Reading a minibinder's interface with ribosomal protein L22e

One lysine, on a loop of the target, meets both acidic and hydrophobic side chains of the starting binder. The target is ribosomal protein L22e from Basidiomycota, possibly a single domain of it, and the binder is a 94-residue minibinder. Every structure and every change in binding described here comes from a computer model's assessment of predicted interfaces, not from measurement.

Target sequence: MVRSSPPTHVPLASPKITSSKTAPAHKFYVDASVPVNDSVFDLAAFEKFLHDRIKVDGKPGQLGDVVSVQKEGAKIVLTSSIPFSKRYLKYLTKKHLKKNSFENFLRVVATSKDTYSLKYFKVDQDEAEDEELA

Starting binder sequence: NMFEKIRRYLKEILSVIQGSENPDSDEVIRKLEDMIRNVDIEADEDVGKGLNSLMDKKDEIMNASEEEKKALLKILAIMIMILLKILDYIMAHQ

Predicted starting complex, target first:
């Protein structure tokens, strides 16, 4: 009446993945604190736009567990376990600004390796243009 | 000065949009056109681009259905508020 549990058949080698938790390969930020604090930018609408427009496997709006878009204060935090370029985030951010007619009022400026910030034209003239990375 | 003139026009236009639940889009259009005829859009490159963006939105409003005009006027009001902030910065640094 006692049954020993049969050992699972030999598992195929799992050279690296031993956990079901996502381990983000990329983490990026869009800091919208300037226009959000001035009440001229709707961060929730931007979050929804990113969710609806980011493509995974060629399909927009189906982020699953591999891409996460969350608000943290006046920032968007994007995490991805699949290849995701900082430049793609800049492209989508500029597209959102253009759709809302802000392209000549707000700039998308690289303020660090992992962060874009929204700045008014003129106010931040000393900021360098972001550099594209490979 | 030219920036103060632009600022006065923009405040007047904003007051038309925000002073009514059903703003008169024809009045907003006329005031935008009057502003452009009376200001130098080349006085500042960034302000000029902003003014051109307002005129592009004016054209969208002119071609929109009555249903769409209300939403476009809200966007226009936000654009004007941002441009006013840019102008305030410029004028504080002159």
């Amino acid at each position: 009446m006692v049954r020993s549990s049969p050992p699972t058949h030999v598992p195929l080698a799992s050279p690296k993945i031993t956990s079901s938790k996502t381990a983000p390969a990329h983490k990026f930020y869009v800091d919208a604190s300037v226009p959000v604090n001035d009440s001229v930018f709707d961060l929730a609408a931007f979050e929804k736009f990113l969710h609806d427009r980011i493509k995974v496997d060629g399909k927009p709006g189906q982020l699953g567990d591999v891409v996460s878009v969350q608000k943290e204060g006046a920032k968007i935090v994007l995490t991805s376990s699949i290849p995701f370029s900082k430049r793609y985030l800049k492209y989508l951010t500029k597209k959102h600004l253009k759709k809302n007619s802000f392209e000549n009022f707000l700039r998308v400026v690289a303020t660090s390796k992992d962060t874009y910030s929204l700045k008014y034209f003129k106010v931040d003239q000393d900021e360098a243009e972001d550099e594209e990375l490979a | 000065n030219m920036f103060e003139k632009i600022r006065r026009y923009l405040k007047e236009i904003l007051s038309v949009i925000q002073g009514s639940e059903n703003p008169d889009s024809d009045e907003v259009i006329r005031k935008l056109e009057d502003m452009i005829r009376n200001v130098d859009i080349e006085a500042d490159e960034d302000v000029g681009k902003g003014l051109n963006s307002l005129m592009d939105k004016k054209d969208e409003i002119m071609n929109a259905s009555e249903e769409e005009k209300k939403a476009l006027l809200k966007i226009l009001a936000i654009m004007i508020m941002i441009l006013l902030k840019i102008l305030d910065y410029i004028m504080a640094h002159q």

That lysine is the target's Lys122. It forms salt bridges with the binder's Asp44 and Asp46 and lies against Ile86, Tyr89 and Ile90 of binder helix 4. The same helix covers a hydrophobic patch made of the target's Val40, Phe102, Phe105 and Tyr120. From binder helix 3, Lys49 and Ser53 reach the target's Asn104, and Lys57 reaches its Ser101. Each round tests one binder mutation against the current lead, the best design so far, beginning with the starting sequence.

Round 1. What happens when I82R puts an arginine in place of an isoleucine in helix 4? Result: The variant is a far poorer predicted binder. The binder's Ile82 nestles among the target's Val40, Phe102, Phe105 and Tyr120, whereas with arginine the complex cannot be modelled with confidence. Burying a charge among hydrophobic side chains is costly, which is the likely reason.

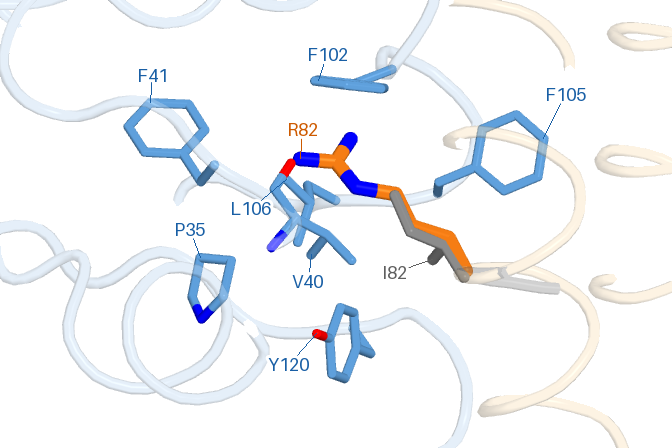
I82R is laid onto the earlier design's pose near target Val40, Phe102, Phe105 and Tyr120, with the old side chain gray, the new one orange and target residues blue. Each close-up shows one of several predicted models, with close polar atoms joined by dashes; the text goes by what most predictions agree on, which may be fewer bonds.

Round 2. Does it matter if I86L, a turn further along helix 4, swaps isoleucine for its isomer? Result: By the score, leucine is inferior. Either side chain touches the target's Lys122, but the binder's Ile90 loses its own contact with that lysine. Moving the branch point of the side chain may unsettle the packing next door.

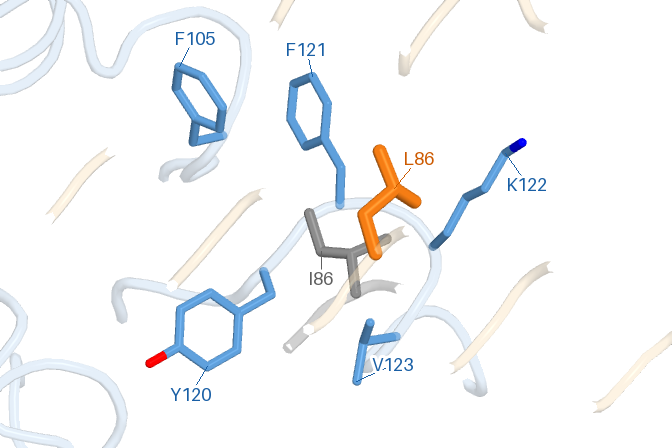
I86L is shown with target Phe105, Tyr120, Phe121, Lys122 and Val123.

Round 3. How does the binder fare when D44E lengthens an acidic loop residue by one carbon? Result: It becomes a much poorer predicted binder. Asp44 makes a salt bridge to the target's Lys122, while the glutamate variant yields no reliable placement on the target. Since the charge is unchanged, the length of the side chain, or its fit within the loop, probably matters.

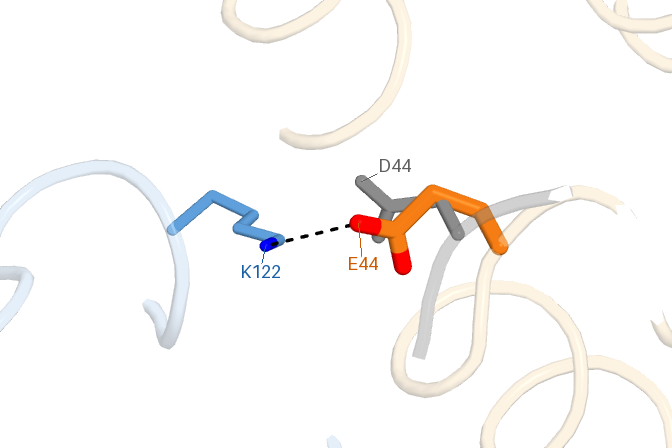
D44E is shown beside target Lys122.

Round 4. K85M keeps a long side chain in helix 4 but removes its charge, so which way does the prediction move? Result: The mutant is inferior by the score. Methionine rests against the target's Asp38 and Tyr120 just as lysine does, so the contacts alone do not explain the drop. A plausible cause is the loss of attraction between the lysine and the acidic Asp38.

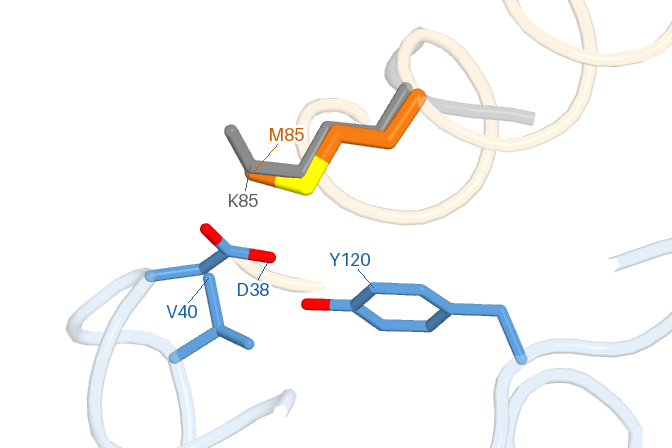
K85M appears with target Asp38, Val40 and Tyr120.

Round 5. What follows when I75N trades a hydrophobic side chain in helix 4 for a small amide? Result: This is a far better predicted binder, and it becomes the current lead. Ile75 only grazes the target's Asn100 and Ser101, whereas Asn75 forms a hydrogen bond to the backbone of Asn100. This spot beside the hydrophobic patch appears to suit a polar partner, which can satisfy a backbone group as isoleucine cannot.

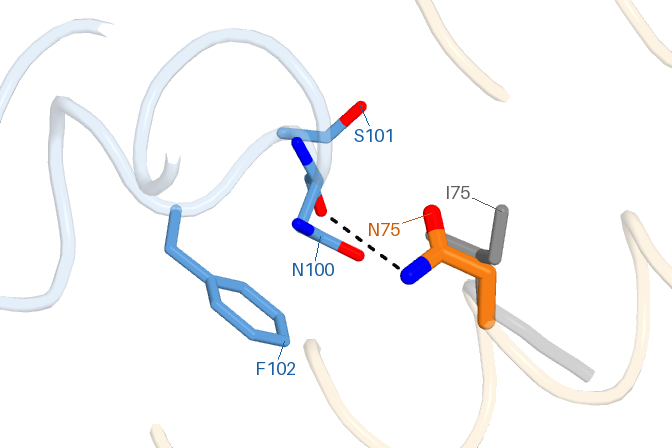
I75N is shown with target Asn100, Ser101 and Phe102.

Round 6. With Asn75 carried forward, what does D46Y do by placing an aromatic ring in helix 3? Result: It gives a poorer predicted binder. In the current lead, Asp46 lies against the target's Phe121 and Lys122 and forms a salt bridge with the lysine. Tyrosine keeps both neighbours and exchanges the bridge for a hydrogen bond to the target's Gln125. Meanwhile the binder's Ile86 loses touch with target Tyr120 and Lys122, suggesting that the bulky ring disturbs nearby packing.

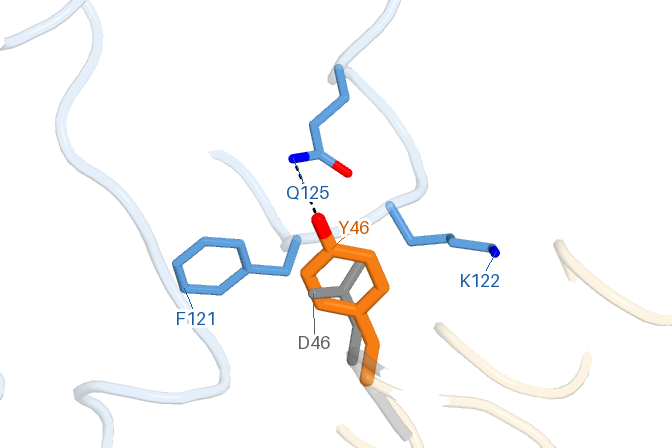
D46Y appears with target Phe121, Lys122 and Gln125.

Round 7. And if a ring goes into the binder's loop, through D44F? Result: The score rates this variant far inferior. The salt bridge to the target's Lys122 disappears, and phenylalanine finds no lasting partner. The binder's Ile86 also leaves Lys122 and picks up the target's Phe105. A hydrophobic ring apparently offers nothing to replace the charge pair.

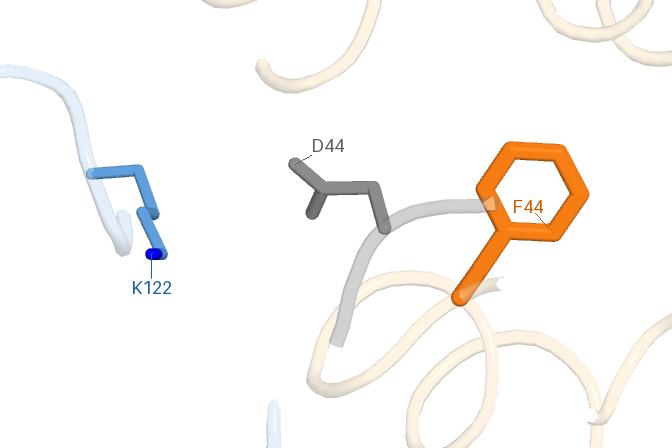
D44F is drawn next to target Lys122.

Round 8. What is the effect of K49Q, which puts a neutral amide in place of a lysine in helix 3? Result: Glutamine makes a much poorer predicted binder. Both side chains lie against the target's Asn104, though the binder's Asp46 loses its salt bridge to target Lys122. The lysine's charge may help organize this part of the interface, but its direct contact gives no clear explanation.

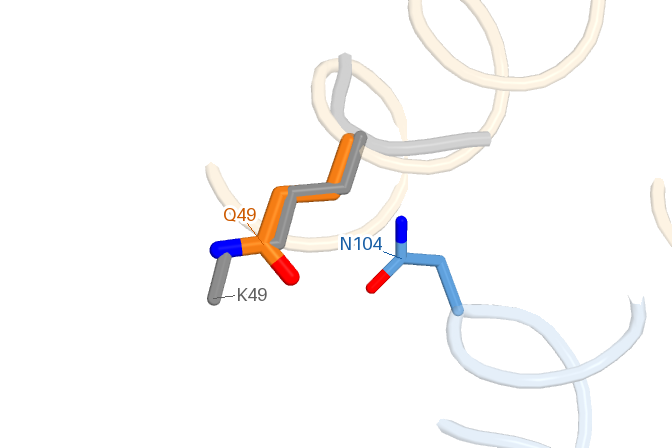
K49Q is shown beside target Asn104.

Round 9. Suppose L54A trims a leucine in helix 3 down to a methyl group: what then? Result: The trimmed design is far inferior by the score. Leu54 merely brushes the target's Phe105, and alanine has no consistent contact. Elsewhere, the binder's Met79 and Ile82 lose the target's Phe102, and its Ile86 loses target Tyr120. Leu54 may therefore act as a support that holds helix 4 in position.

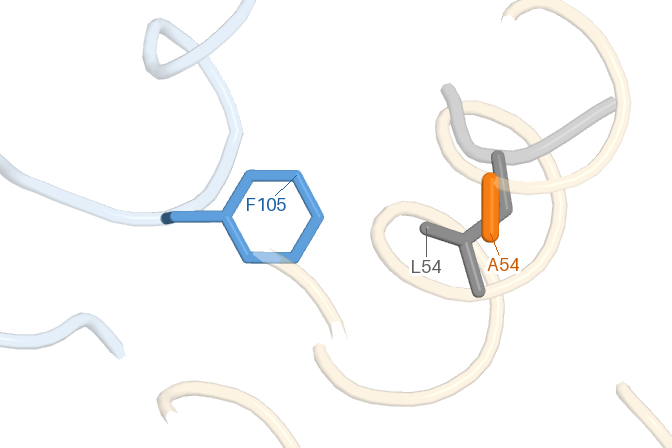
L54A is shown near target Phe105.

Round 10. How does the binder's loop respond when D44G removes the side chain altogether? Result: The outcome is a far poorer predicted binder. Glycine makes no persistent contact in place of the salt bridge to the target's Lys122. The binder's Ile86, Tyr89 and Ile90 all lose that lysine too, although Ile86 gains target Phe105. One reading is that Asp44 helps hold the lysine where helix 4 can meet it.

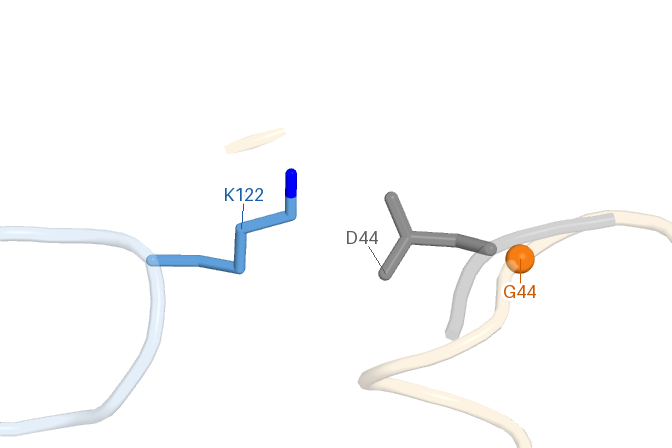
D44G appears with target Lys122.

Round 11. What comes of Y89D, an acid in place of a tyrosine late in helix 4? Result: By the score, it is far inferior to the current lead. Tyr89 lies against the target's Lys122 and Val123, while the short aspartate hardly reaches either. The binder's Ile86 again gains target Phe105. The broad surface of the ring seems to be worth more here than another negative charge near the lysine.

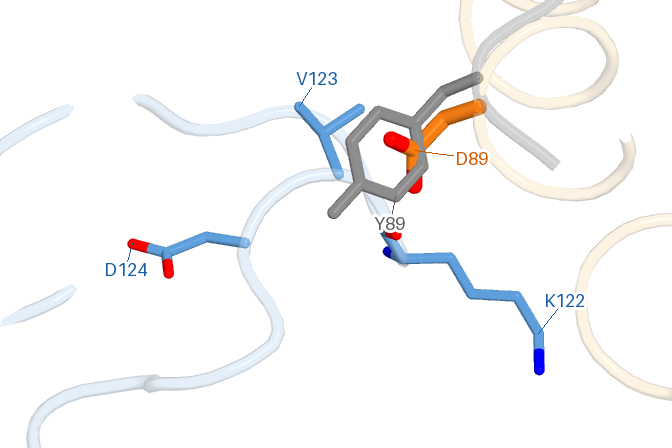
Y89D is shown with target Lys122, Val123 and Asp124.

Round 12. Where does D44Y, which gives the loop a ring bearing a hydroxyl, leave the design? Result: It is a much poorer predicted binder. Tyrosine gives up the salt bridge to the target's Lys122 and settles against nothing else on the target. With glutamate, phenylalanine and glycine also far behind, the position appears to need both the charge and the short reach of aspartate.

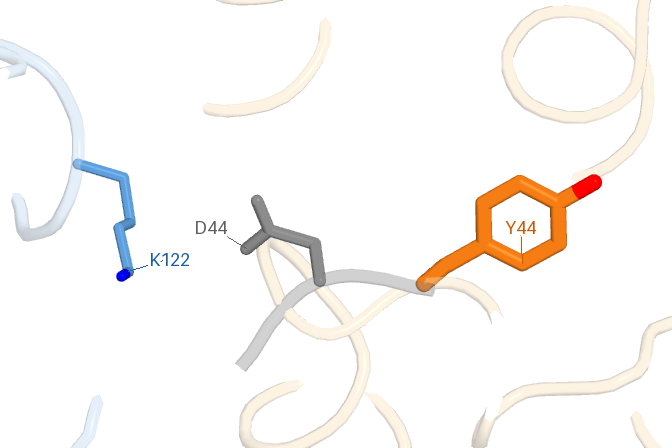
D44Y is drawn beside target Lys122.

Round 13. How does an aromatic side chain compare with lysine in helix 3, in K49F? Result: Phenylalanine is far inferior by the score. It touches the target's Asn104 as lysine does, so the contacts leave the loss unexplained. Glutamine and phenylalanine both remove a positive charge from this position, which may be the common cause.

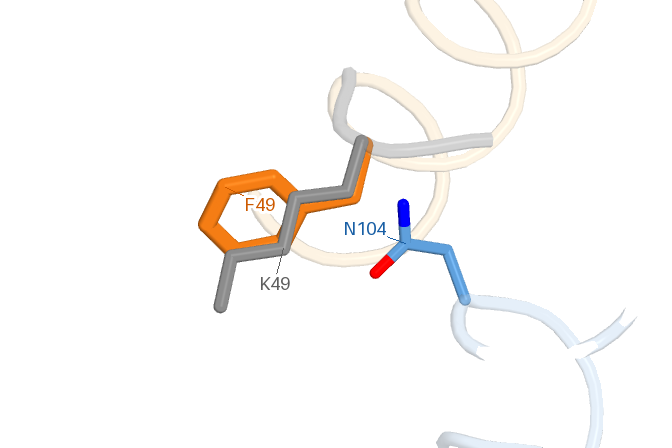
K49F appears next to target Asn104.

Round 14. Further along helix 3, what does K57L bring by exchanging lysine for leucine? Result: The exchange produces a far poorer predicted binder. Lys57 donates a hydrogen bond to the target's Ser101, and no trustworthy arrangement of the complex emerges for the mutant. A leucine side chain cannot make that bond, so the loss of a polar anchor is a reasonable inference.

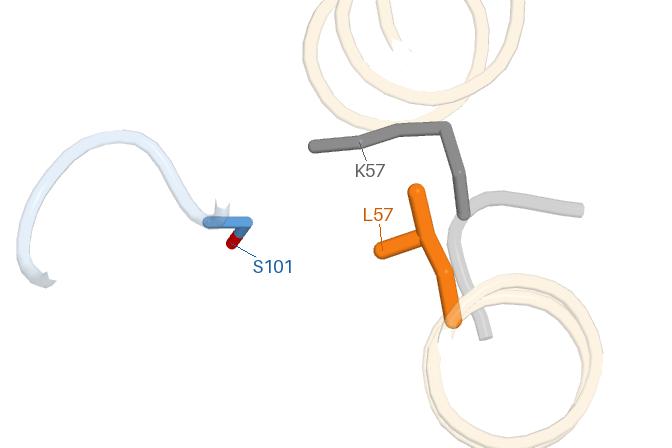
K57L is shown beside target Ser101.

Round 15. How does I86L in helix 4 behave now that the current lead carries Asn75? Result: On this background it is far inferior by the score. Ile86 here touches the target's Tyr120 as well as Lys122, and leucine retains only the lysine. Both tests of this mutation suggest that isoleucine, branched close to the backbone, fits this surface more closely.

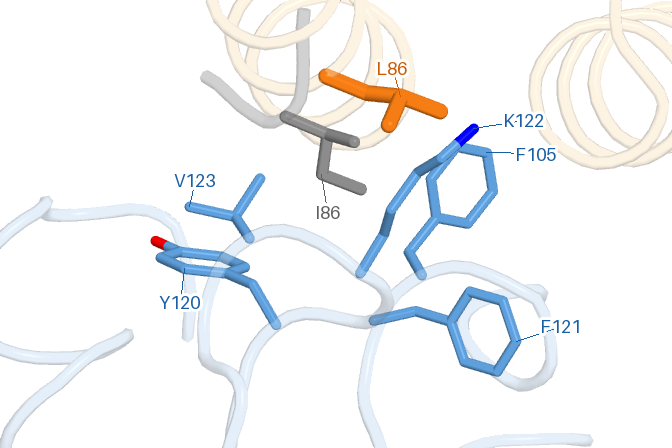
I86L is drawn among target Phe105, Tyr120, Phe121, Lys122 and Val123.

Round 16. What about the same exchange earlier in helix 4, I78L? Result: The variant is a better predicted binder and takes over as the current lead. Ile78 touches the target's Val40 and Phe102, while Leu78 in this comparison touches only Phe102, so the contacts do not account for the gain. Leucine generally favors a helix more than isoleucine does, which might help at this position.

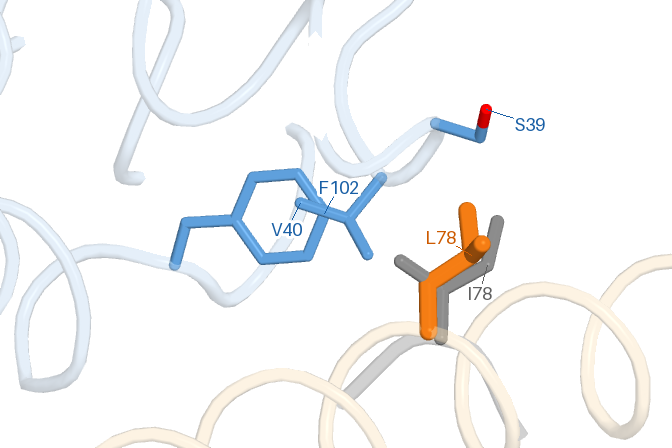
I78L is shown with target Ser39, Val40 and Phe102.

Round 17. With Asn75 and Leu78 in place, what does I82M do by giving helix 4 a longer, unbranched side chain? Result: Methionine is superior by the score and joins the current lead. It keeps isoleucine's contacts with the target's Val40, Phe102, Phe105 and Tyr120 and also reaches Leu106. The binder's Ile86 shifts from target Tyr120 to Phe105. Flexible like arginine but uncharged, methionine probably fills the hydrophobic pocket more completely than isoleucine.

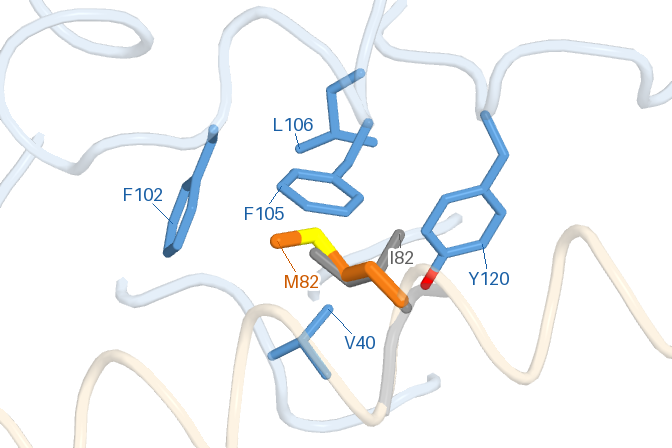
I82M appears among target Val40, Phe102, Phe105, Leu106 and Tyr120.

Round 18. What happens when D46S puts a small, neutral serine into helix 3? Result: The two designs are about level by the score, so the current lead keeps Asp46. Serine still touches the target's Lys122 but gives up the salt bridge and the contact with target Phe121. That bridge thus seems dispensable in this design, and tyrosine's earlier setback may owe more to bulk than to lost charge.

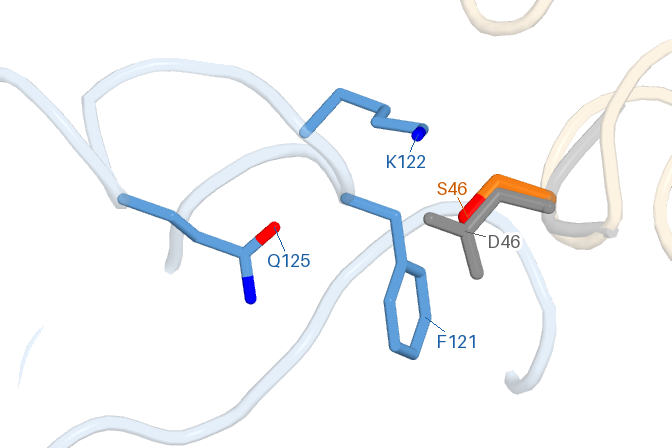
D46S is shown with target Phe121, Lys122 and Gln125.

Round 19. How does L83F, which enlarges a leucine in helix 4 to an aromatic ring, compare? Result: It is about an equally good predicted binder, and the mutation is not carried forward. Either residue rests against the target's Phe105. The binder's Leu54 gains contact with Phe105, and its Ile86 with target Tyr120, yet these additions bring no clear predicted benefit.

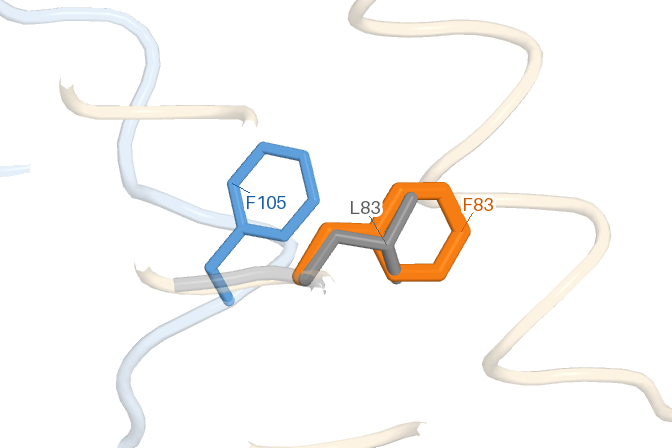
L83F is drawn beside target Phe105.

The best design overall is the lead from round 17, which carries I75N, I78L and I82M. It is a far better predicted binder than the start, and its interface is modelled with confidence. In that final model, the binder's Leu78 and Met81 both touch the target's Val40, and its Lys85 forms a salt bridge with target Asp38.

Final binder sequence: NMFEKIRRYLKEILSVIQGSENPDSDEVIRKLEDMIRNVDIEADEDVGKGLNSLMDKKDEIMNASEEEKKALLKNLALMIMMLLKILDYIMAHQ

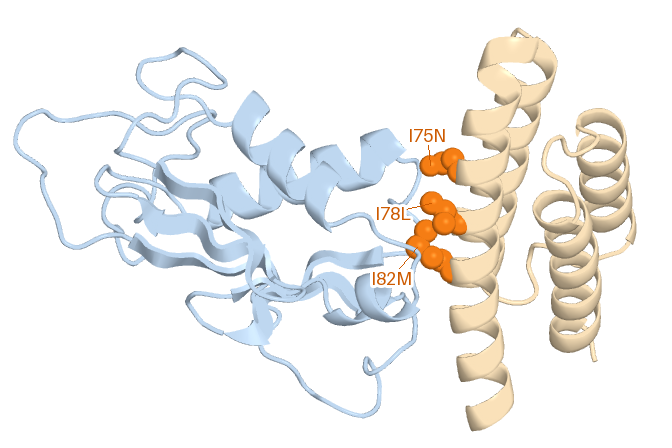
The whole final complex is shown with the target pale blue, the binder pale orange and the side chains changed by I75N, I78L and I82M as orange spheres.

What, then, does this target want from a binder? Over the target's Val40, Phe102, Phe105 and Tyr120, the predictions favor a hydrophobic helix face, with methionine at binder position 82 reaching Leu106 and leucine at 78. Leucine and phenylalanine serve about equally at 83, while Leu54 is worth keeping as a likely support. Around that patch the predictions favor polar binder residues: asparagine at 75 for the backbone of target Asn100, and lysines at 49, 57 and 85 facing target Asn104, Ser101 and Asp38 respectively.

At the target's Lys122, they favor aspartate at binder position 44, isoleucine at 86 and tyrosine at 89, with either aspartate or serine at 46. They weigh against arginine in the hydrophobic pocket, a bulky ring at 46, uncharged replacements for those binder lysines, and every substitute tried for Asp44, even glutamate.